Substitutions in a nanobody against bacterial pyrimidine/purine nucleoside phosphorylase

Target phosphorylase: MEVSQFDNVSVVKKANLYFDGKCVSHTVLFPDGTRKTLGVIFPAALTFNTGAPEIMEINAGTCRVRLAGSEDWQTYGAGQQFSVPGNSSFDIEVQETLDYVCHFA

Starting nanobody (VHH), the binder: EVQLVESGGGVVQPGGSLRLSCAASGFTFSLYAMSWVRQAPGKGPEWVSRISHDGSYTYYADSVKGRFTISRDNSKNTLYLQMNSLRPEDTALYYCARWEGPGGPLESSSQGTLVTVSS

The predicted pose of the binder on its target:
């Protein structure tokens, strides 16, 4: 089994804290000038906005997600991902602590 | 361009109530979650409350749960904060704000509206 990791990156030391610590992440800066965040969302029902389009890659945990403008919830777990349009929002219900990477398009 | 204009602040006695409004323009309000943030004199910003784009989810800081109610009217592009059972420690400048996604920083707010709770 290969350990998945980012090599040759800078990590912003200050944590990003949201919702009284229910969502915590760190920003990772790549040599090509792009960024991603690595984070954890504890069990909670939360809602987030997007500026740029996002891809949420789930490493561990379980959640369900509803995009703005949709009535439908979709369930995601380890090894799955979901996309969110830019300039929009999504609701997320975390059942088991979510371990994720947020990619920005 | 994005504009957020707060109103409804004022001076009130402990135990009193106020209702804050935030008028939004320059973006599609109904697609965004919205937040209230406050800053007391000499202190850093404190997140107060958040509401999902359609109002179906609301979230509050522990210090205000049971006393404050966030709401929105998407037909009027307006965000509200009903503040009941006000205490001296609620004295602050109150701002509405858009929050970015889970990896992004808190978006800067506008001028705010001042709430003073004193006897």
């Amino acid at each position: 089994m290969e350990v998945s990791q980012f090599d040759n990156v800078s990590v912003v030391k200050k944590a990003n804290l949201y919702f009284d610590g229910k969502c915590v992440s760190h920003t990772v800066l790549f040599p090509d000038g792009t960024r991603k965040t690595l984070g954890v969302i504890f069990p909670a029902a939360l809602t987030f906005n997007t500026g740029a389009p996002e891809i949420m890659e789930i490493n561990a945990g379980t959640c369900r997600v509803r995009l703005a403008g949709s009535e439908d919830w979709q369930t995601y777990g380890a090894g799955q991902q979901f996309s969110v349009p830019g300039n929009s929002s999504f609701d997320i219900e975390v059942q088991e602590t979510l371990d994720y990477v947020c990619h920005f398009a | 361009e994005v504009q957020l204009v707060e109103s409804g602040g004022g001076v009130v006695q402990p135990g009193g109530s106020l209702r804050l409004s935030c008028a939004a323009s320059g973006f599609t309000f109904s697609l965004y979650a919205m937040s209230w943030v406050r800053q007391a004199p000499g202190k850093g910003p404190e997140w107060v409350s958040r509401i999902s784009h359609d109002g179906s989810y609301t979230y509050y800081a522990d210090s205000v749960k049971g006393r404050f109610t966030i709401s929105r009217d998407n037909s009027k592009n307006t965000l509200y904060l009903q503040m009941n059972s006000l205490r001296p420690e609620d004295t602050a400048l109150y701002y509405c704000a858009r929050w970015e996604g889970p990896g992004g920083p808190l978006e800067s707010s506008s001028q705010g509206t001042l709430v003073t709770v004193s006897s």

The target site is mostly β-strand. It includes the stretch from Ala45 to Thr50, aromatic and nonpolar residues such as Tyr18, Phe19, Met56 and Phe90, and polar ones such as Arg66, Asn87, Asp91 and Glu93. Numbering is sequential along each chain, with no antibody scheme.

All structures and binding effects here are computed, not measured. Each variant is made from and compared with the reference, the best design so far.

1. What does Asp54→Thr do to predicted affinity for the target? Result: It lowers it. Neither the starting design nor this variant is placed on the target with confidence, so contacts cannot explain the drop.

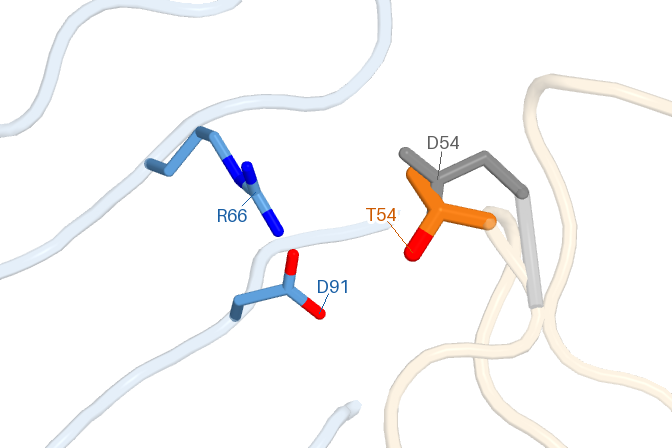
Asp54→Thr with target Arg66 and Asp91, showing the old side chain in gray, the new in orange and target residues in blue. Throughout, dashed lines are the polar contacts of just the one model drawn; only those that persist from model to model count as bonds in the text.

2. Is the nanobody predicted to bind better with Ala33→Gly, Tyr57→Thr, Gly101→Tyr and Pro105→Ala? Result: No, worse. Its position on the target remains uncertain, and the effects of the four substitutions cannot be separated.

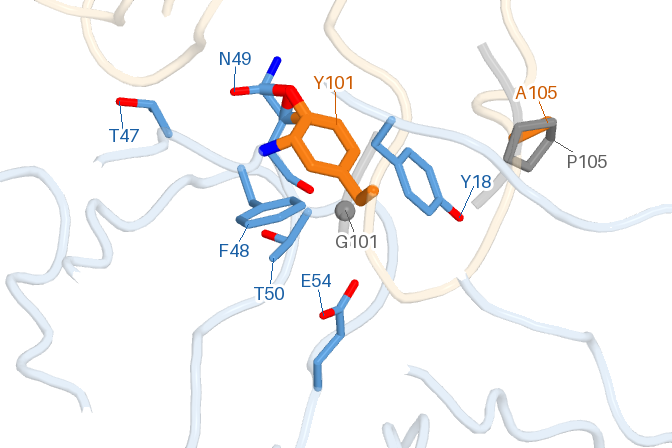
Gly101→Tyr and Pro105→Ala with target Tyr18, Phe48 and Asn49.

3. Would His53→Asn with Pro102→Met be a gain or a loss for modelled binding? Result: A loss. There is no reliable interface in which to seek a cause.

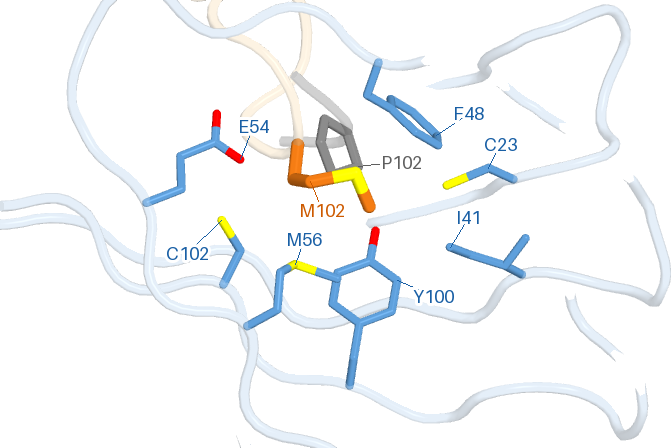
Pro102→Met with target Phe48, Met56 and Tyr100.

4. How do Arg98→Ala and Pro102→Trp affect predicted affinity? Result: They leave it about the same. Removing a charge and adding a large aromatic ring does not settle the binder's position. The starting design remains the reference.

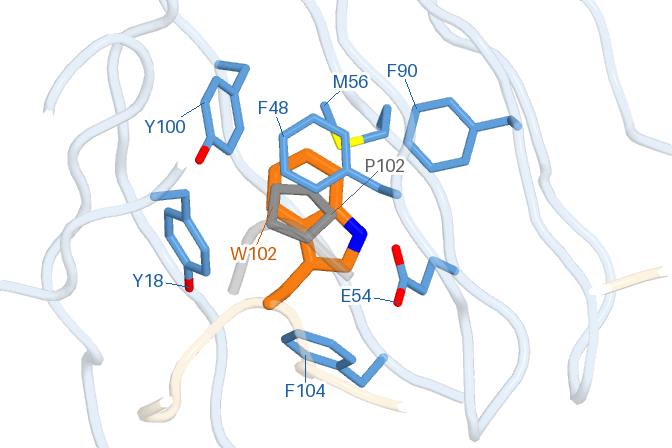
Pro102→Trp with target Tyr18, Phe48 and Met56.

5. Does Tyr32→Leu give better computed binding? Result: Yes, far better. The binder now takes a well-defined position, with its Leu32 against target Asn49 and Ser88. A compact aliphatic side chain probably fits between these residues more easily than a long, rigid phenol. This variant becomes the reference.

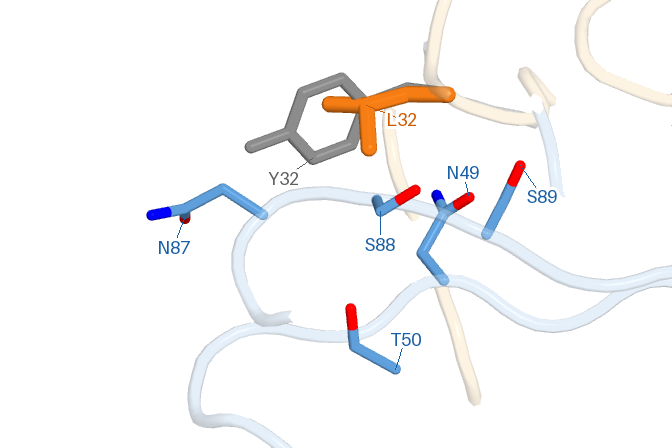
Tyr32→Leu with target Asn49, Asn87 and Ser88.

6. Would Leu32→Tyr with Leu106→Glu be a predicted gain or loss? Result: A large loss. Binder Leu32 no longer rests on target Asn49 and Ser88, and the whole placement becomes uncertain again. Binder Leu106 has no stable target contact to lose. The return of tyrosine could account for the drop, though the glutamate may contribute.

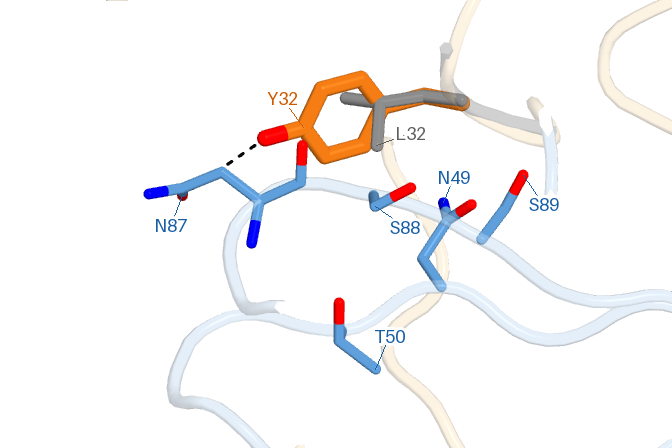
Leu32→Tyr with target Asn49, Asn87 and Ser88.

7. What do Ala33→Gln and Pro102→Phe do to expected affinity? Result: They lower it. Binder Gln33 adds a hydrogen bond to the backbone of target Thr47. Binder position 102 leaves target Leu17 for a largely hydrophobic patch including Phe48, Met56 and Tyr100. However, binder Arg50 loses its hold on target Thr47, and binder Arg98 its backbone hydrogen bond to target Asn49. These losses may outweigh the new contacts.

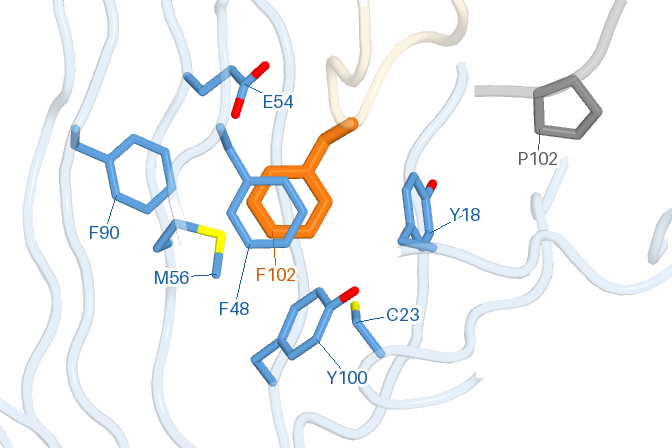
Pro102→Phe with target Phe48, Met56 and Tyr100, the old binder superposed on the new pose.

8. Is predicted binding better with Arg50→Met and Gly101→Ser? Result: Yes, better. Binder Met50 lies against target Phe19 and Thr47 as the arginine does, but without its hydrogen bond to the Thr47 backbone. An uncharged chain plausibly suits this partly nonpolar spot. Binder Ser101 also settles against target Tyr18, which the glycine only grazes. Both substitutions enter the reference, their separate contributions unknown.

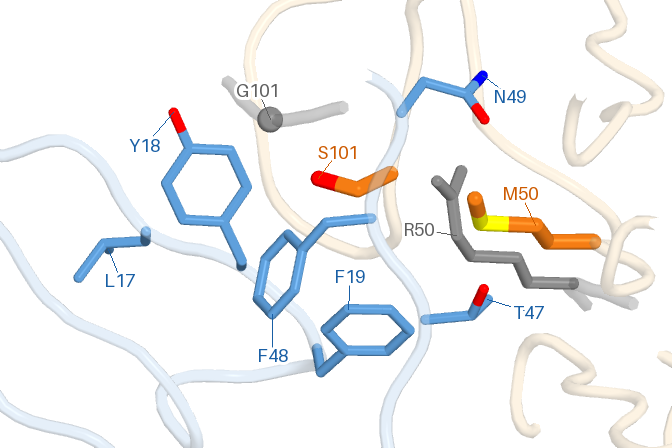
Arg50→Met and Gly101→Ser with target Tyr18, Phe19 and Thr47.

9. Is Ala33→Ser a gain or a loss for computed binding? Result: A loss. Binder Ser33 keeps the backbone hydrogen bond to target Asn49 and adds one from its hydroxyl. The new bond may not repay the cost of stripping water from a polar group in a tight space.

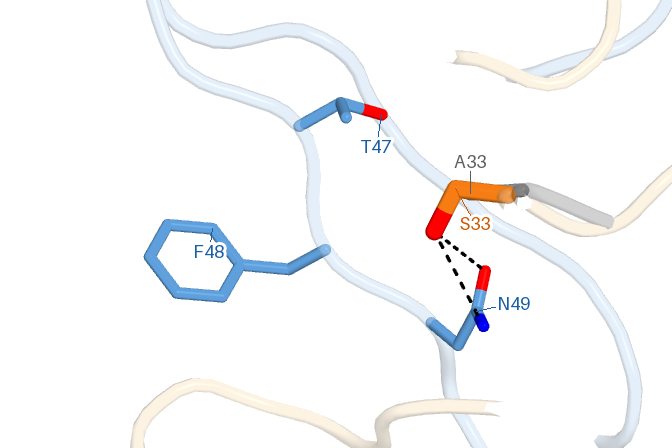
Ala33→Ser with target Thr47, Phe48 and Asn49.

10. What happens to predicted affinity with Met50→Tyr, Tyr57→His, Tyr59→Arg and Pro102→Tyr? Result: It falls sharply. Binder Tyr50 gains hydrogen bonds to the target backbone, and binder Tyr102 reaches the patch around target Met56. But binder His57 loses packing with target Ala45 and the hydrogen bond to target Glu93, while binder Arg59 merely brushes a surface where tyrosine sits firmly. Losing the two original tyrosines is a likely cause, though not isolated here.

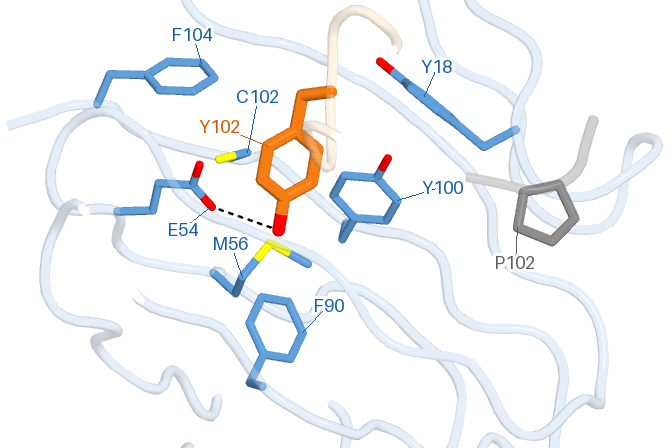
Pro102→Tyr with target Met56, Tyr100 and Phe104, the old binder superposed on the new pose.

11. Does modelled binding improve with Asp54→Tyr, Tyr59→Gln, Trp99→His and Pro102→Tyr? Result: No, it is far worse. In the reference, binder Asp54 forms a salt bridge with target Arg66, binder Tyr59 and Pro102 meet target Phe19, and binder Trp99 skims target Asn49. The variant has no dependable placement, so the damage cannot be traced to any one substitution.

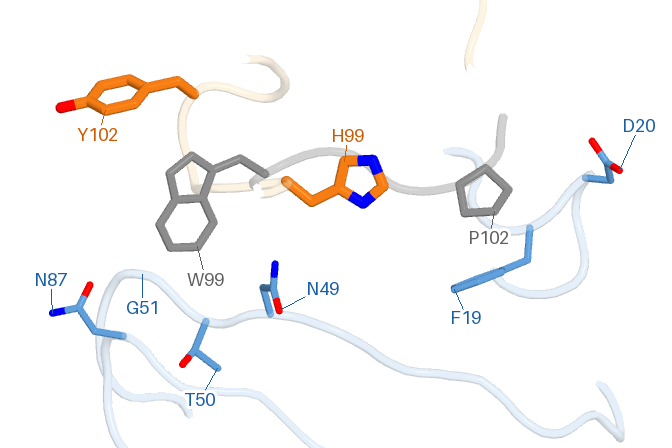
Pro102→Tyr and Trp99→His with target Phe19 and Asn49, the variant superposed on the earlier design's pose.

12. Would Leu32→His with Ser52→Ile be a gain or a loss for predicted binding? Result: A large loss. Binder Leu32 nestles against target Asn49, Asn87 and Ser88, and binder Ser52 against target Thr47. Once both are replaced, no clear binding mode remains. A polar ring at 32 or extra bulk at 52 could be responsible.

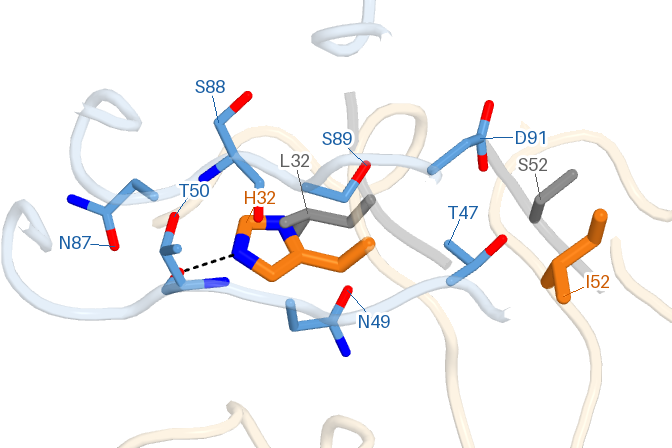
Leu32→His and Ser52→Ile with target Thr47, Asn49 and Ser88.

13. What does Tyr59→Asn do to computed affinity? Result: It lowers it greatly. Binder Tyr59 covers target Phe19, Leu46 and Thr47 and hydrogen-bonds to the backbone of Ala45, whereas Asn59 contacts only target Lys22. Binder Leu31 also leaves target Ala68, and new packing by binder Ala33 and Trp47 does not compensate. Asparagine seems too small to replace a ring that provides both broad packing and a well-placed hydroxyl.

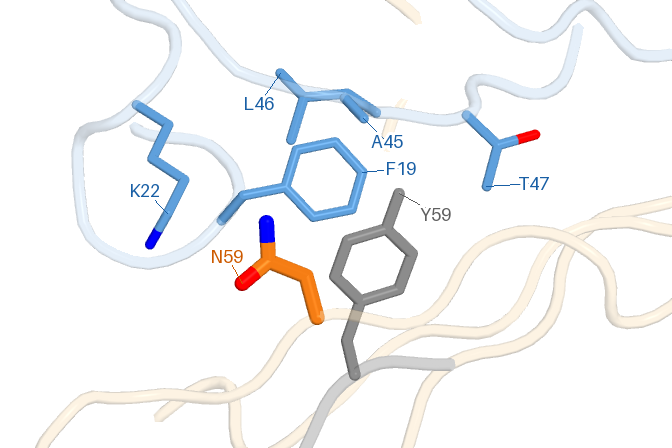
Tyr59→Asn with target Phe19, Lys22, Ala45 and Leu46.

14. Is the nanobody expected to bind better with Tyr57→Val? Result: No, worse. Binder Tyr57 lies across target Ala45, Trp73 and Asp91 and hydrogen-bonds to Glu93. Valine scarcely reaches Ala45, and binder Tyr59 loses its contact with target Thr47. The position appears to need tyrosine's reach and polar tip.

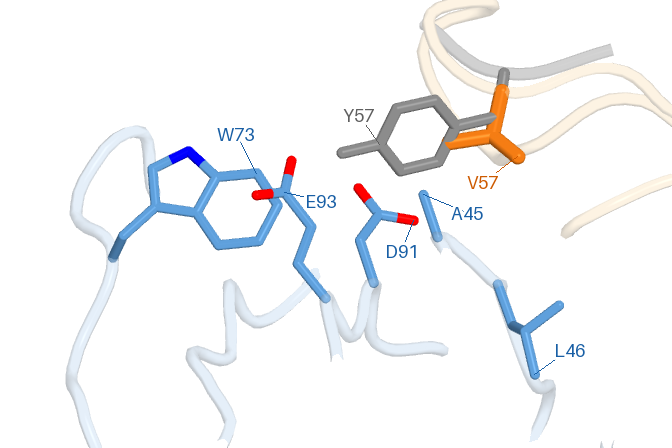
Tyr57→Val with target Ala45, Trp73, Asp91 and Glu93.

15. Are Ser30→Arg, Ser56→Gly, Glu100→Leu and Pro102→Met together a predicted gain or loss? Result: A gain. Unlike the glutamate, which has no lasting contact, binder Leu100 leans on target Tyr18 and forms a backbone-to-backbone hydrogen bond with target Asn49. Binder position 102 trades target Phe19 for Phe48, Met56, Phe90, Tyr100 and Cys102. Binder Gly56 gives up a hydrogen bond to target Arg66, and position 30 has no consistent partner either way. Hydrophobic burial probably drives the gain, but no substitution is isolated, and Met102 also appears in the weaker-ranked variant 3. All four enter the reference.

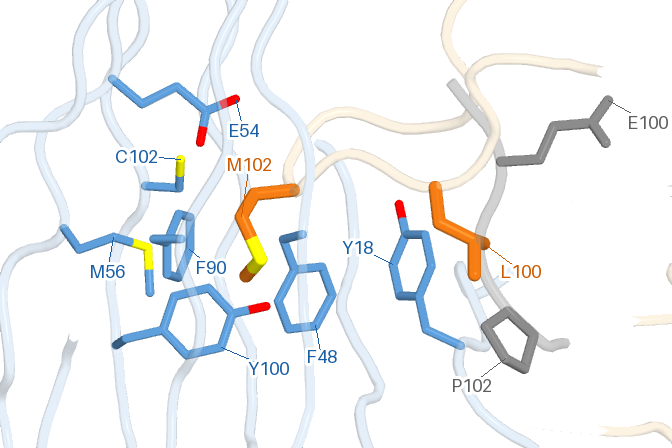
Pro102→Met and Glu100→Leu with target Tyr18, Phe48 and Met56, the old binder superposed on the new pose.

16. How does Met50→Arg change predicted affinity? Result: It lowers it steeply. Binder Arg50 still contacts target Phe19 and Thr47 and regains the hydrogen bond to the Thr47 backbone, while binder Gly104 loses its backbone bond to target Tyr18. Partly burying a charge probably costs more than the bond returns, which supports a role for methionine in variant 8.

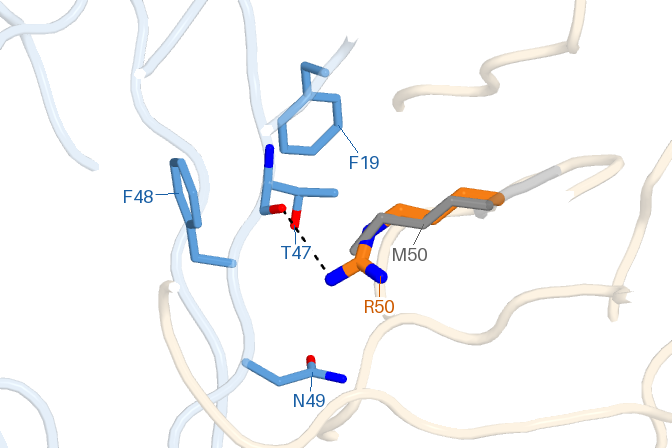
Met50→Arg with target Phe19 and Thr47.

17. Is computed binding better with Leu32→Tyr and Leu106→Lys? Result: No, worse. Binder Tyr32 gains hydrogen bonds to target Asn87 but loses contact with Ser88. Binder position 106 leaves target Asn49 and puts a positive charge near target Arg35, where repulsion is likely. Either substitution could contribute.

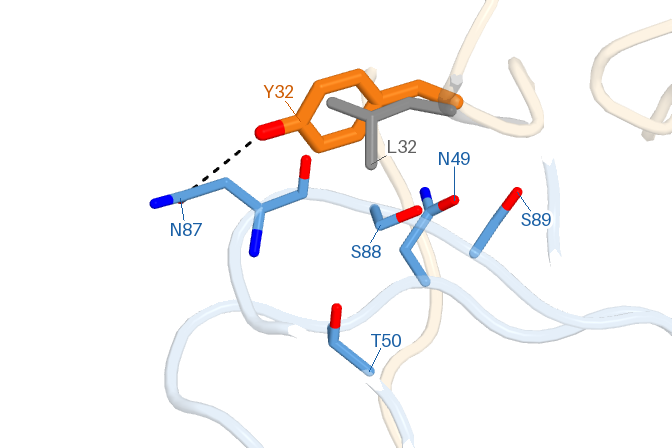
Leu32→Tyr with target Asn49, Asn87 and Ser88.

18. Would Leu32→Tyr alone be a gain or a loss for modelled binding? Result: A loss. Binder Tyr32 again exchanges packing against target Ser88 for hydrogen bonds to Asn87. Binder Ser101 gains a bond to the backbone of target Asn49, while binder Gly104 loses its bond to target Tyr18. Tyrosine is thus unfavorable even without the lysine, suggesting that fit matters more here than added hydrogen bonds.

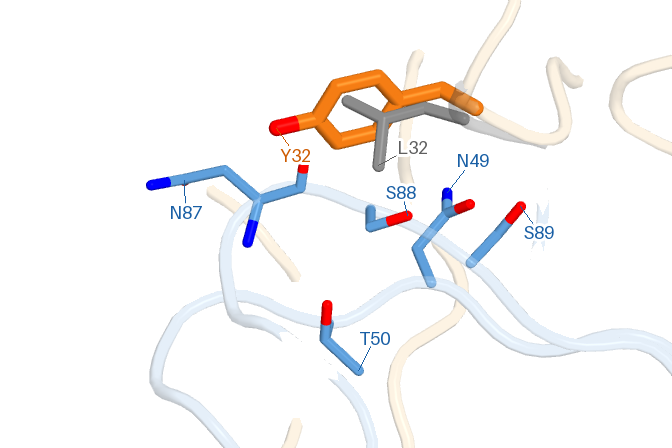
Leu32→Tyr with target Asn49, Thr50, Asn87 and Ser88.

19. What do Tyr59→Thr, Met102→Val, Gly103→Arg and Leu106→Ser do to predicted affinity? Result: They lower it greatly. Binder Thr59 keeps none of tyrosine's contacts with target Phe19, Ala45, Leu46 and Thr47. Binder Val102 rests on target Tyr18 instead of the patch around Phe48 and Met56. Binder Ser106 loses leucine's contact with target Asn49, and binder Arg103 finds no lasting partner where glycine makes only light contact. The shorter side chains probably strip away much of the nonpolar packing, though their shares of the loss cannot be separated.

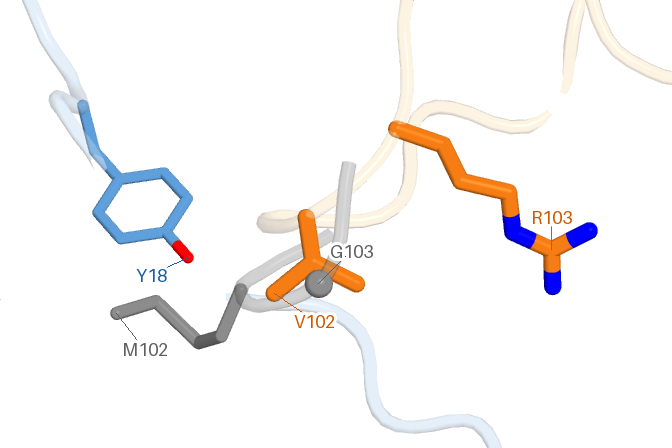
Met102→Val and Gly103→Arg with target Tyr18, the old binder superposed on the new pose.

The best design overall is variant 15, predicted to bind far better than the start and with a confidently modelled interface. It carries Ser30→Arg, Tyr32→Leu, Arg50→Met, Ser56→Gly, Glu100→Leu, Gly101→Ser and Pro102→Met.

Final sequence: EVQLVESGGGVVQPGGSLRLSCAASGFTFRLLAMSWVRQAPGKGPEWVSMISHDGGYTYYADSVKGRFTISRDNSKNTLYLQMNSLRPEDTALYYCARWLSMGGPLESSSQGTLVTVSS

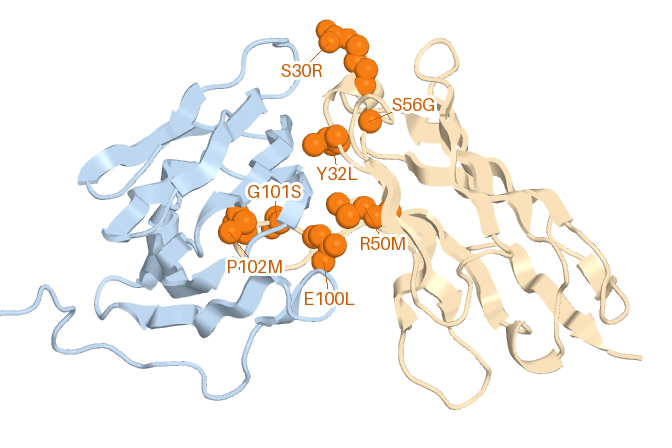
The final complex, with the target pale blue, the binder pale orange and side chains that differ from the start as orange spheres.

The predictions most clearly favor a compact aliphatic residue at binder position 32, against target Asn49, Asn87 and Ser88, and an uncharged, flexible one at 50, against target Phe19 and Thr47. They also favor tyrosines at 57 and 59, which combine packing with hydrogen bonds, and alanine at 33, whose backbone bonds to target Asn49.

With support only from combined substitutions, they favor binder Leu100 on target Tyr18 and binder Met102 in the patch around target Phe48 and Met56. The modelled interface also includes a salt bridge from binder Asp54 to target Arg66, and backbone hydrogen bonds from binder Leu31 to target Ser89 and from binder Gly104 to target Tyr18.

In the binder, the predictions disfavor tyrosine at 32, polar side chains at 33, arginine at 50, shorter residues at 57 or 59 and, less certainly, charge at 106. An added hydrogen bond at 32, 33 or 50 is not in itself a sign of stronger predicted binding.